The target was an ABM domain-containing protein from Pseudomonadota, possibly one domain of a longer chain. Its site was mostly helical, with greasy side chains set among charged ones.

Here is the target: MYIVIFKATIKQLDATYSEMAQKLRNKALSQFNCVKFEACSENGFEIALSYWNSLEDIKQWQRDAEHLVAQRLGKEKWYQDFSVEICKVERAYSSQNGL

And here is the starting design, an 89-residue minibinder: MDEYIDMLIELVEILQRAVENANDRQRREIEKLLQNLKGYREIFKKGNPKDEEQREIYSTVIDVLLELVNQLLDELDDDDDSARKSKKQ

In silico complex, binder last:
């Protein structure tokens, strides 16, 4: 299990951002084998987490044209800065599954 | 706005012609990008041509899509060059 951690400091958002973000989330889940997608924002800071079973699926998602368009728009208009980290889950537990 | 839609139509036609002579791998790559171009064409048709912010976004979209089409065409050209080099040996 891999987690892609996206973090950004927001410079400016518009209605196009919300529509593209929702479309990209749905596309990753339905077409690129993304297992789960979670996001939240507070005070101009955004964190998005996506969960993947393989690095190859992440690579294919990173090559997607709509994803690349959103990244370019983010870099040019929406974000003051951003970072991406790809992490391997070593251990996980939850209140439903226990340790 | 009509200018951006016309550019998308042209890019779609270029890729439609490229798919006719593509092998199975190339066809899959071309069709992925073609589907994206067609999706953006429909989005641009619904846009408000008087909205300056929307026009700037569409301009950025076009720049990225053009770069991706050029990259794909270059990759197709490199595949053909590799095939020719292999036949020389």
């Amino acid at each position: 299990m891999y987690i892609v951690i996206f973090k950004a400091t927001i410079k400016q958002l518009d209605a196009t951002y919300s529509e593209m973000a929702q479309k990209l989330r749905n596309k990753a889940l339905s077409q690129f084998n993304c297992v789960k997608f979670e996001a939240c924002s507070e005070n101009g800071f955004e964190i998005a987490l996506s969960y993947w079973n393989s690095l190859e699926d992440i690579k294919q998602w990173q090559r997607d044209a709509e994803h690349l368009v959103a990244q370019r728009l983010g870099k040019e208009k929406w974000y003051q800065d951003f970072s991406v980290e790809i992490c391997k889950v070593e251990r996980a537990y939850s209140s439903q599954n226990g340790l | 706005m009509d200018e951006y839609i016309d550019m998308l139509i042209e890019l779609v036609e270029i890729l439609q012609r490229a798919v006719e002579n593509a092998n199975d791998r190339q066809r899959r790559e071309i069709e992925k990008l073609l589907q994206n171009l067609k999706g953006y064409r429909e989005i641009f048709k619904k846009g408000n041509p008087k909205d300056e912010e929307q026009r700037e976004i569409y301009s950025t979209v076009i720049d990225v899509l053009l770069e991706l089409v050029n990259q794909l065409l270059d990759e197709l050209d490199d595949d053909d060059d590799s095939a020719r080099k292999s036949k020389k040996q």

The binder laid its second and third helices against target A65, L68, V69 and L73, with D14, E66, R72, E76 and K77 around them. Every structure and binding effect you will meet here was computed, not measured.

We began with binder changes R25H and Y40F. R25 had no steady target contact, while Y40, in the second helix, rested on target E66 and V69. The mutant was predicted to enhance affinity and became the current lead. H25 made no lasting contact, and F40 kept the tyrosine's partners. Shedding a hydroxyl may have suited the greasy V69, though the contacts did not explain the gain.

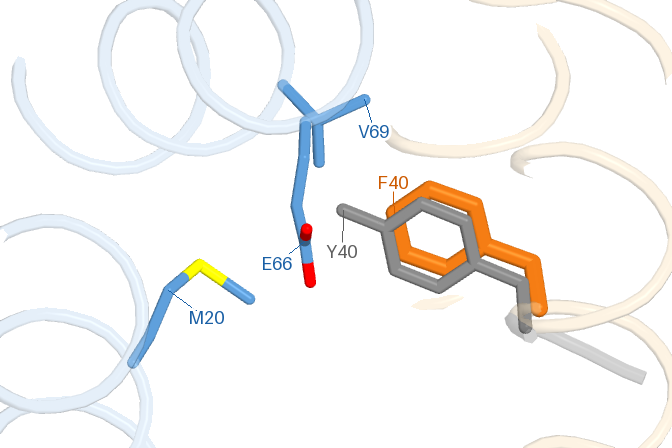
Y40F near target M20, E66 and V69, with the old side chain gray, the new one orange and target residues blue. Throughout, dashed lines are the polar contacts of just the one model drawn; the text follows the consensus of the predictions, so the two can differ.

Next came T60I and S82A, both in the third helix. T60 lay against target R72 and L73 and hydrogen-bonded to E76; S82 had no steady partner. We expected stronger binding than the current lead's, and kept both. I60 packed against R72, L73, E76 and K77, while A82 stayed clear. Covering leucine and the carbon stems of those charged residues plausibly outweighed the lost hydrogen bond.

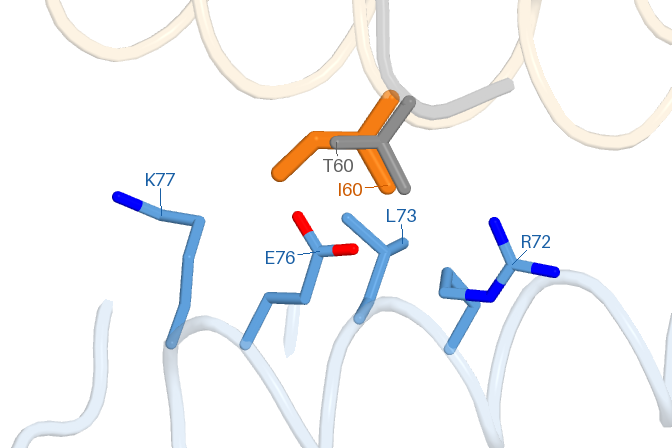
T60I with target R72, L73, E76 and K77.

E56M and V64A replaced a salt bridge to target K77 and a valine nestled against V69 and R72. Predicted binding fell far below the current lead's. M56 found no steady partner, and A64 kept the valine's neighbors with less bulk. Binder E53 took up a bridge to K77, apparently too little to offset the lost bridge, the thinner packing, or both.

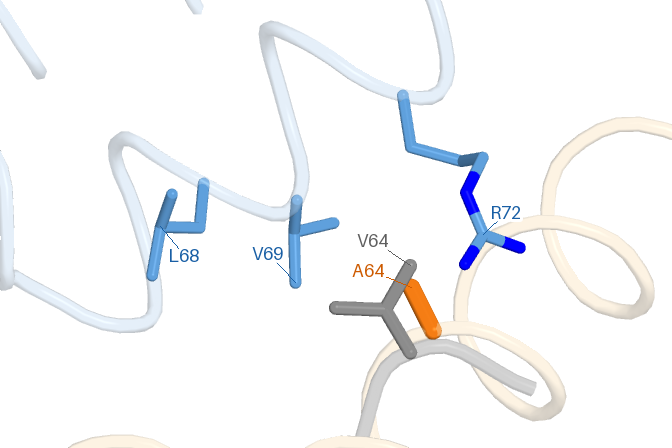
V64A with target L68, V69 and R72.

Then came I60F and E67Y, where I60 covered target R72, L73, E76 and K77, and E67 paired with R72. The modelled hold on the target loosened greatly. The binder could not be placed with confidence, so crowding by the rings and loss of the charge pair remained guesses.

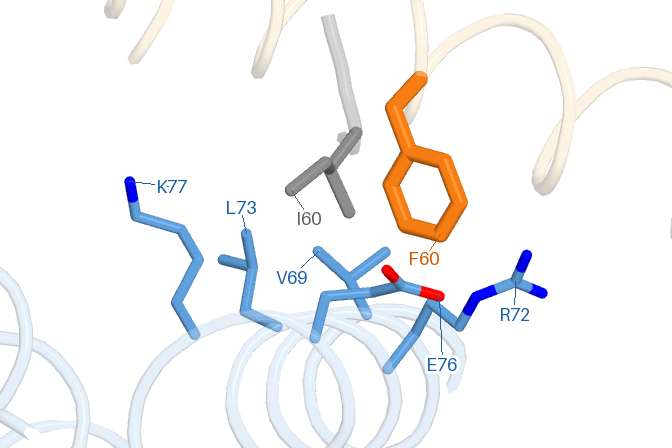
I60F with target V69, R72, L73, E76 and K77.

Consider N36S and E53N. N36 hydrogen-bonded to target K27 and touched A65, while E53 sat against the like-charged D14. The complex was predicted to form more readily, and this mutant became the current lead. S36 only grazed K27, A65 and E66, but N53 hydrogen-bonded to both D14 and K77. Swapping acid-to-acid repulsion for a neutral amide, which can donate and accept hydrogen bonds, seemed the likelier cause.

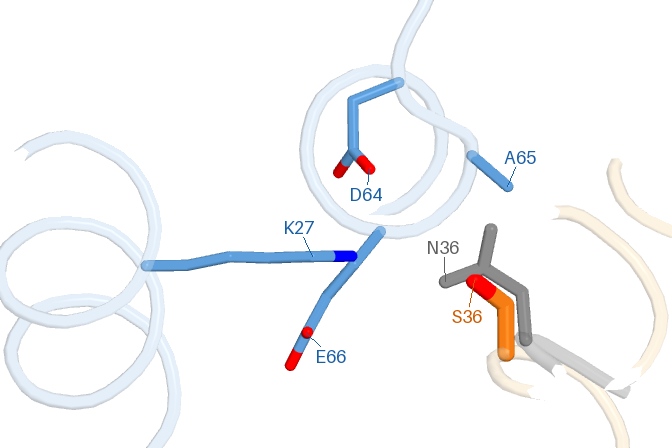
N36S with target K27, D64, A65 and E66.

V64D and L68R altered the third helix, where V64 touched target L68, V69 and R72, and the binder's own L68 met target A65 and L68. The short version: likely far worse binding. No trustworthy pose emerged. Burying charge in a greasy patch is costly, which may explain it.

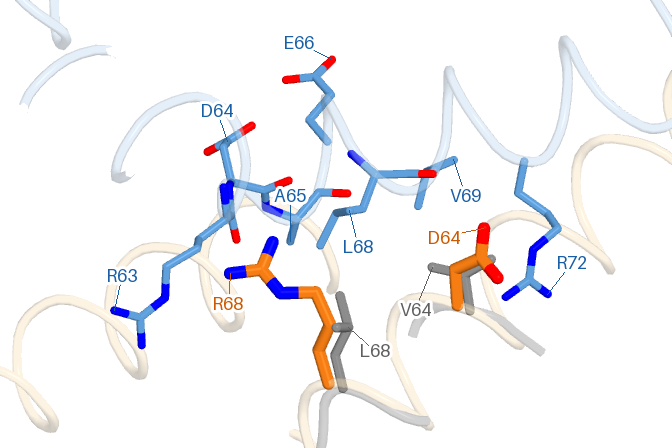
V64D and L68R, laid onto the earlier design's pose, with target R63, A65, L68, V69 and R72.

V64L and E67L revisited that valine, along with the glutamate bridging to target R72. The pair was predicted to lower affinity. L64 kept the valine's partners, whereas L67 had no lasting contact. The missing salt bridge was the visible loss, though leucine may also have fitted less well at 64.

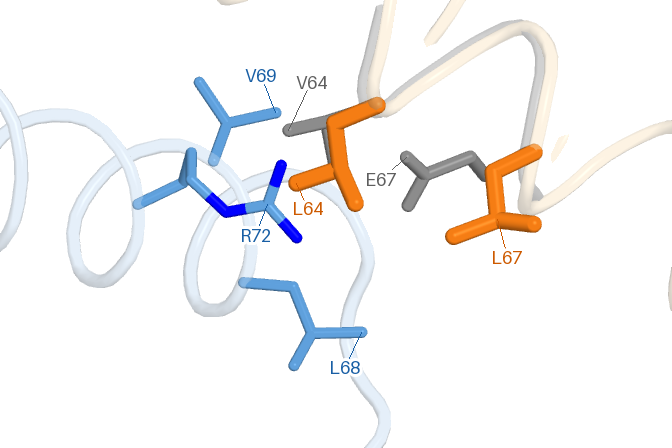
V64L and E67L with target L68, V69 and R72.

In the second helix we had E29Q and F40E. E29 brushed target R63, and F40 now lay on M20, E66 and V69. We expected binding far weaker than the current lead's. Q29 lost touch with the target, and E40 put a negative charge beside E66. Trading ring packing for repulsion probably did most of the harm.

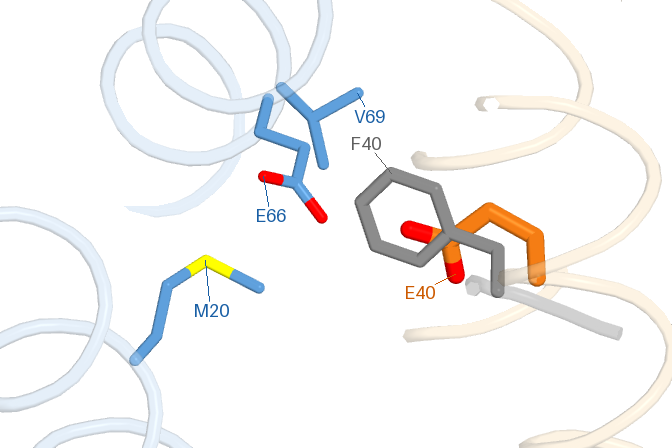
F40E with target M20, E66 and V69.

F40Y came with I57E, changing that same ring and an isoleucine against target T16, L73 and K77. The computed call was binding about level with the current lead's, which stayed. Y40 kept E66 and V69 but lost M20. E57 retained the packing, hydrogen-bonded to T16 and bridged to K77, yet approached the acidic D14. Gains and costs may have cancelled.

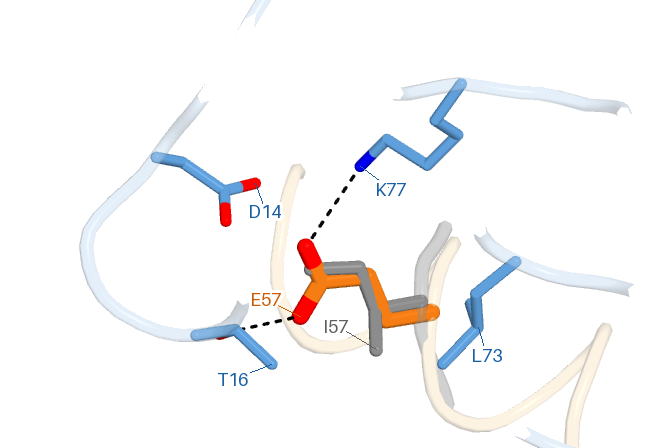
I57E with target D14, T16, L73 and K77.

Now take I43K and L68R. I43 skimmed target K23, and binder L68 rested on target A65 and L68. The predicted hold was essentially unchanged, and neither change was kept. K43 bridged to E19, and R68 hydrogen-bonded to the backbone of R63 despite their like charges. Binder E75 also paired with R63. Arginine was tolerable here, making V64D the stronger suspect in their earlier pairing.

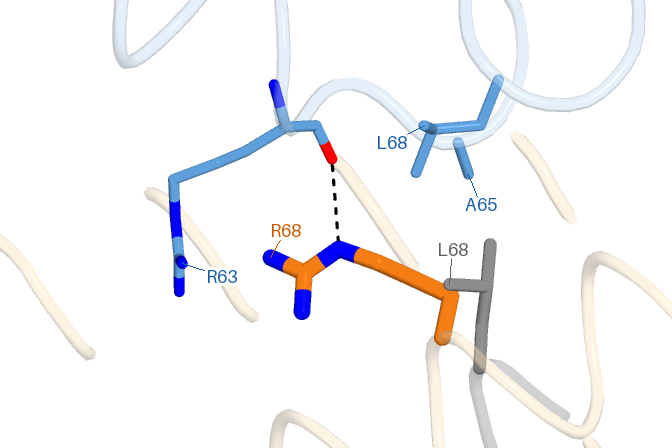
L68R with target R63, A65 and L68.

K50L, in a loop, and L72Y, in the third helix, replaced binder residues with no steady target partners. The complex was predicted to form less readily. Neither newcomer gained a partner, so the contacts offered no explanation.

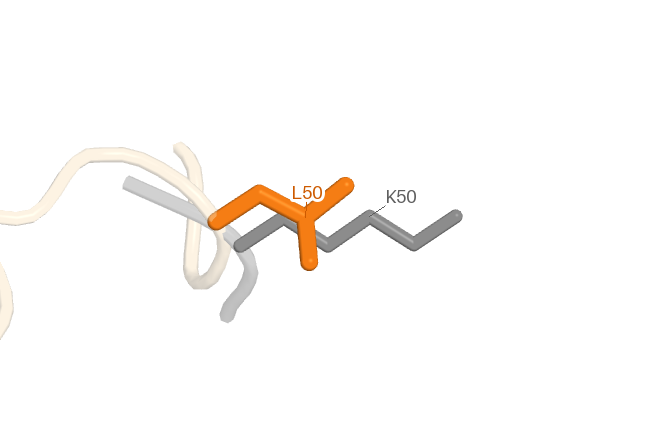
K50L, with no target residue close enough to be drawn.

With V61T and L68W, the old valine touched target V69, and the old leucine target A65 and L68. In brief, predicted binding was much worse. T61 still met V69, and W68 added R63 to the leucine's partners. Even new polar links, from binder K46 to target E19 and binder Q54 to T16, brought no rescue. A hydroxyl in the greasy center, or an oversized ring, could have been responsible.

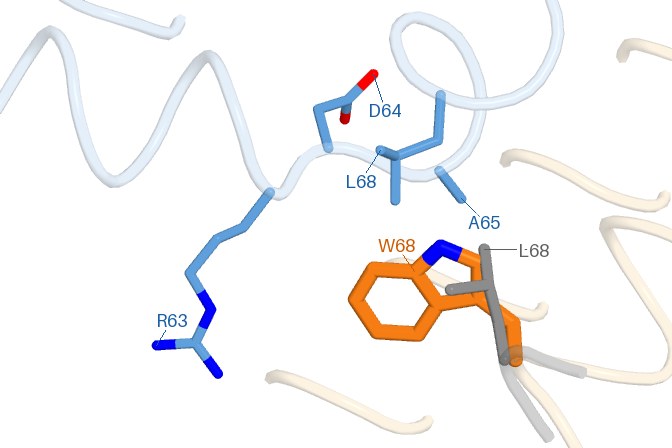
L68W with target R63, D64, A65 and L68.

I43Y and S86P changed the residue skimming target K23 and a tail serine with no steady contact. The mutant was predicted to enhance affinity and became the current lead. Y43 hydrogen-bonded to T16, while P86 stayed uninvolved and binder V64 lost contact with target L68. Tyrosine's reach and hydroxyl probably added an anchor at the site's edge.

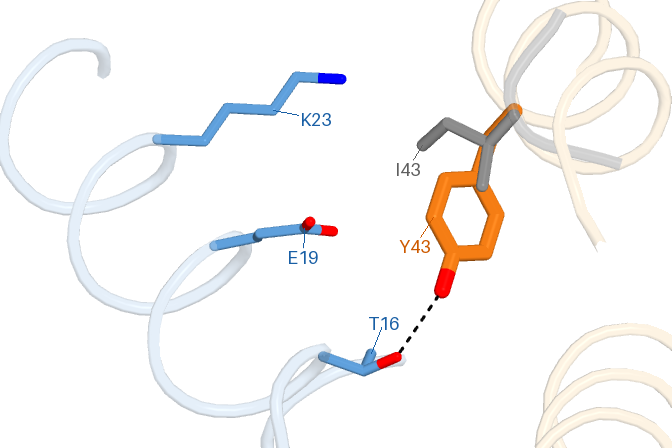
I43Y with target T16, E19 and K23.

S36R and E67Y replaced the serine grazing target K27, A65 and E66, and the glutamate paired with R72. We expected much weaker binding than the current lead's. The binder adopted a different pose, with R36 making no steady contact and Y67 merely leaning on R72. Losing that charge pair again looked costly, though the bulky arginine may have contributed.

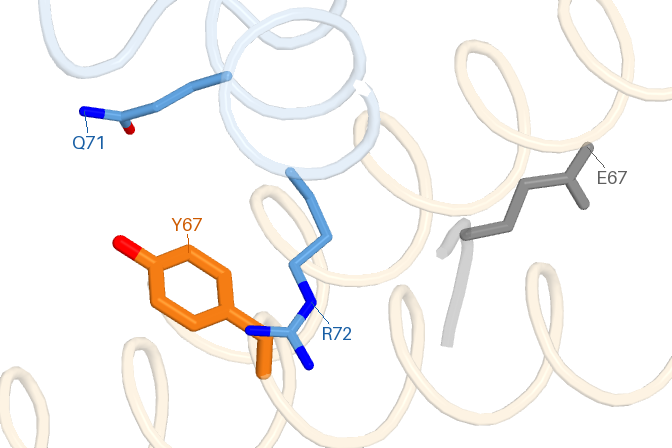
E67Y, with the old binder laid onto the new pose, near target Q71 and R72.

K32R and K46R swapped two second-helix lysines, the first just reaching target Q60, the second without a steady partner. Computed binding was about the same, so the current lead stayed. R32 hydrogen-bonded to Q60, and R46 bridged to E19. Such peripheral links may have gained little over contact with water.

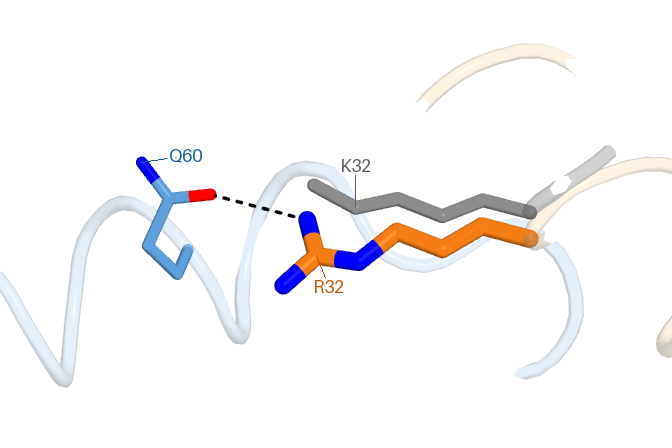
K32R with target Q60.

Then we had N53F and L65T. N53 hydrogen-bonded to target D14 and K77, and L65 lightly touched V69. The modelled hold loosened sharply. F53 packed on T16, L73 and K77, T65 lost contact, and the pose shifted, breaking binder Y43's bond to T16. A ring could not replace the amide's hydrogen bonds, which likely mattered, though L65T may have shared the blame.

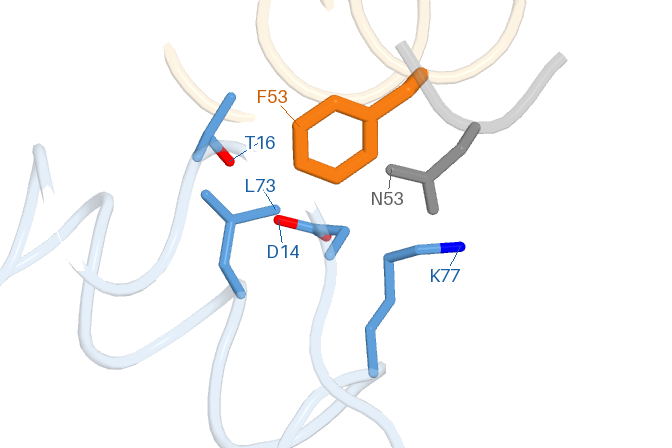
N53F with target D14, T16, L73 and K77.

I9R and E42D, in the first and second helices, changed residues lacking steady target contacts. The complex was predicted to form about as readily, and neither was kept. Both new residues also stayed off the target, presumably why little changed.

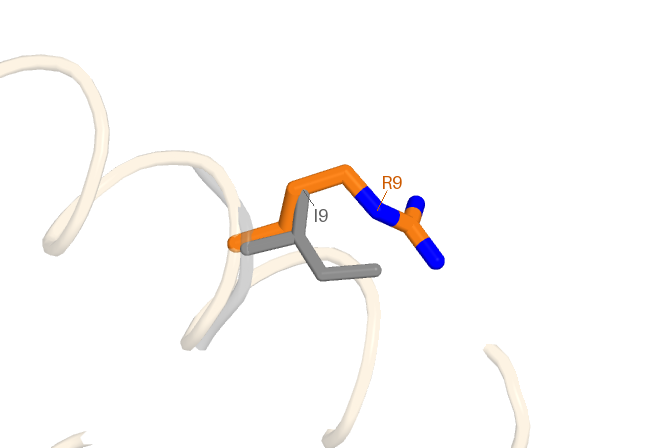
I9R, with no target residue close enough to be drawn.

The best design overall carried R25H, N36S, Y40F, I43Y, E53N, T60I, S82A and S86P. It had a confidently modelled interface and was predicted to bind far better than the start.

Here is its sequence: MDEYIDMLIELVEILQRAVENANDHQRREIEKLLQSLKGFREYFKKGNPKDENQREIYSIVIDVLLELVNQLLDELDDDDDAARKPKKQ

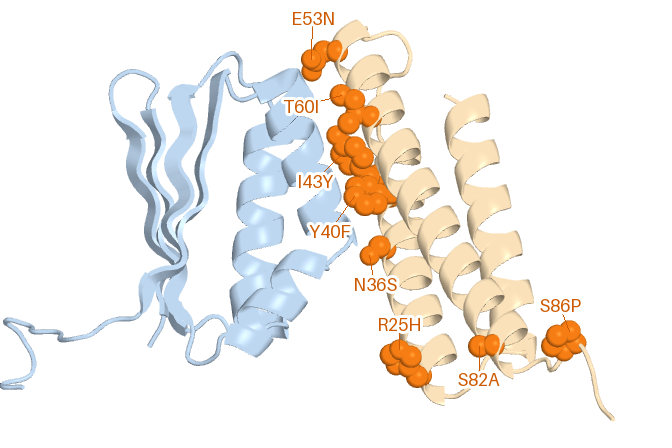
The final complex, with the target pale blue, the binder pale orange and side chains that differ from the start as orange spheres.

So what did this target want? Changes always came in pairs, so each lesson is an inference. The predictions favored a hydrophobic strip of moderate bulk: binder I57, I60, V61, V64 and L68 over target A65, L68, V69, L73 and the stem of R72, plus an aromatic ring at binder position 40 against E66 and V69.

Around that strip, they favored matched polar partners: binder N53 between target D14 and K77, Y43 reaching T16, and glutamates at 56 and 67 pairing with K77 and R72. Binder E29 also bridged to target R63 in the final model.

They disfavored acids at binder 40 or 64, shrinking V64, threonine at 61, large rings at 53, 60 or 68, and giving up the bridges from E56 or E67. Charge was tolerated at 57 and 68, where it found polar partners, but extra salt bridges to target E19 brought no predicted gain.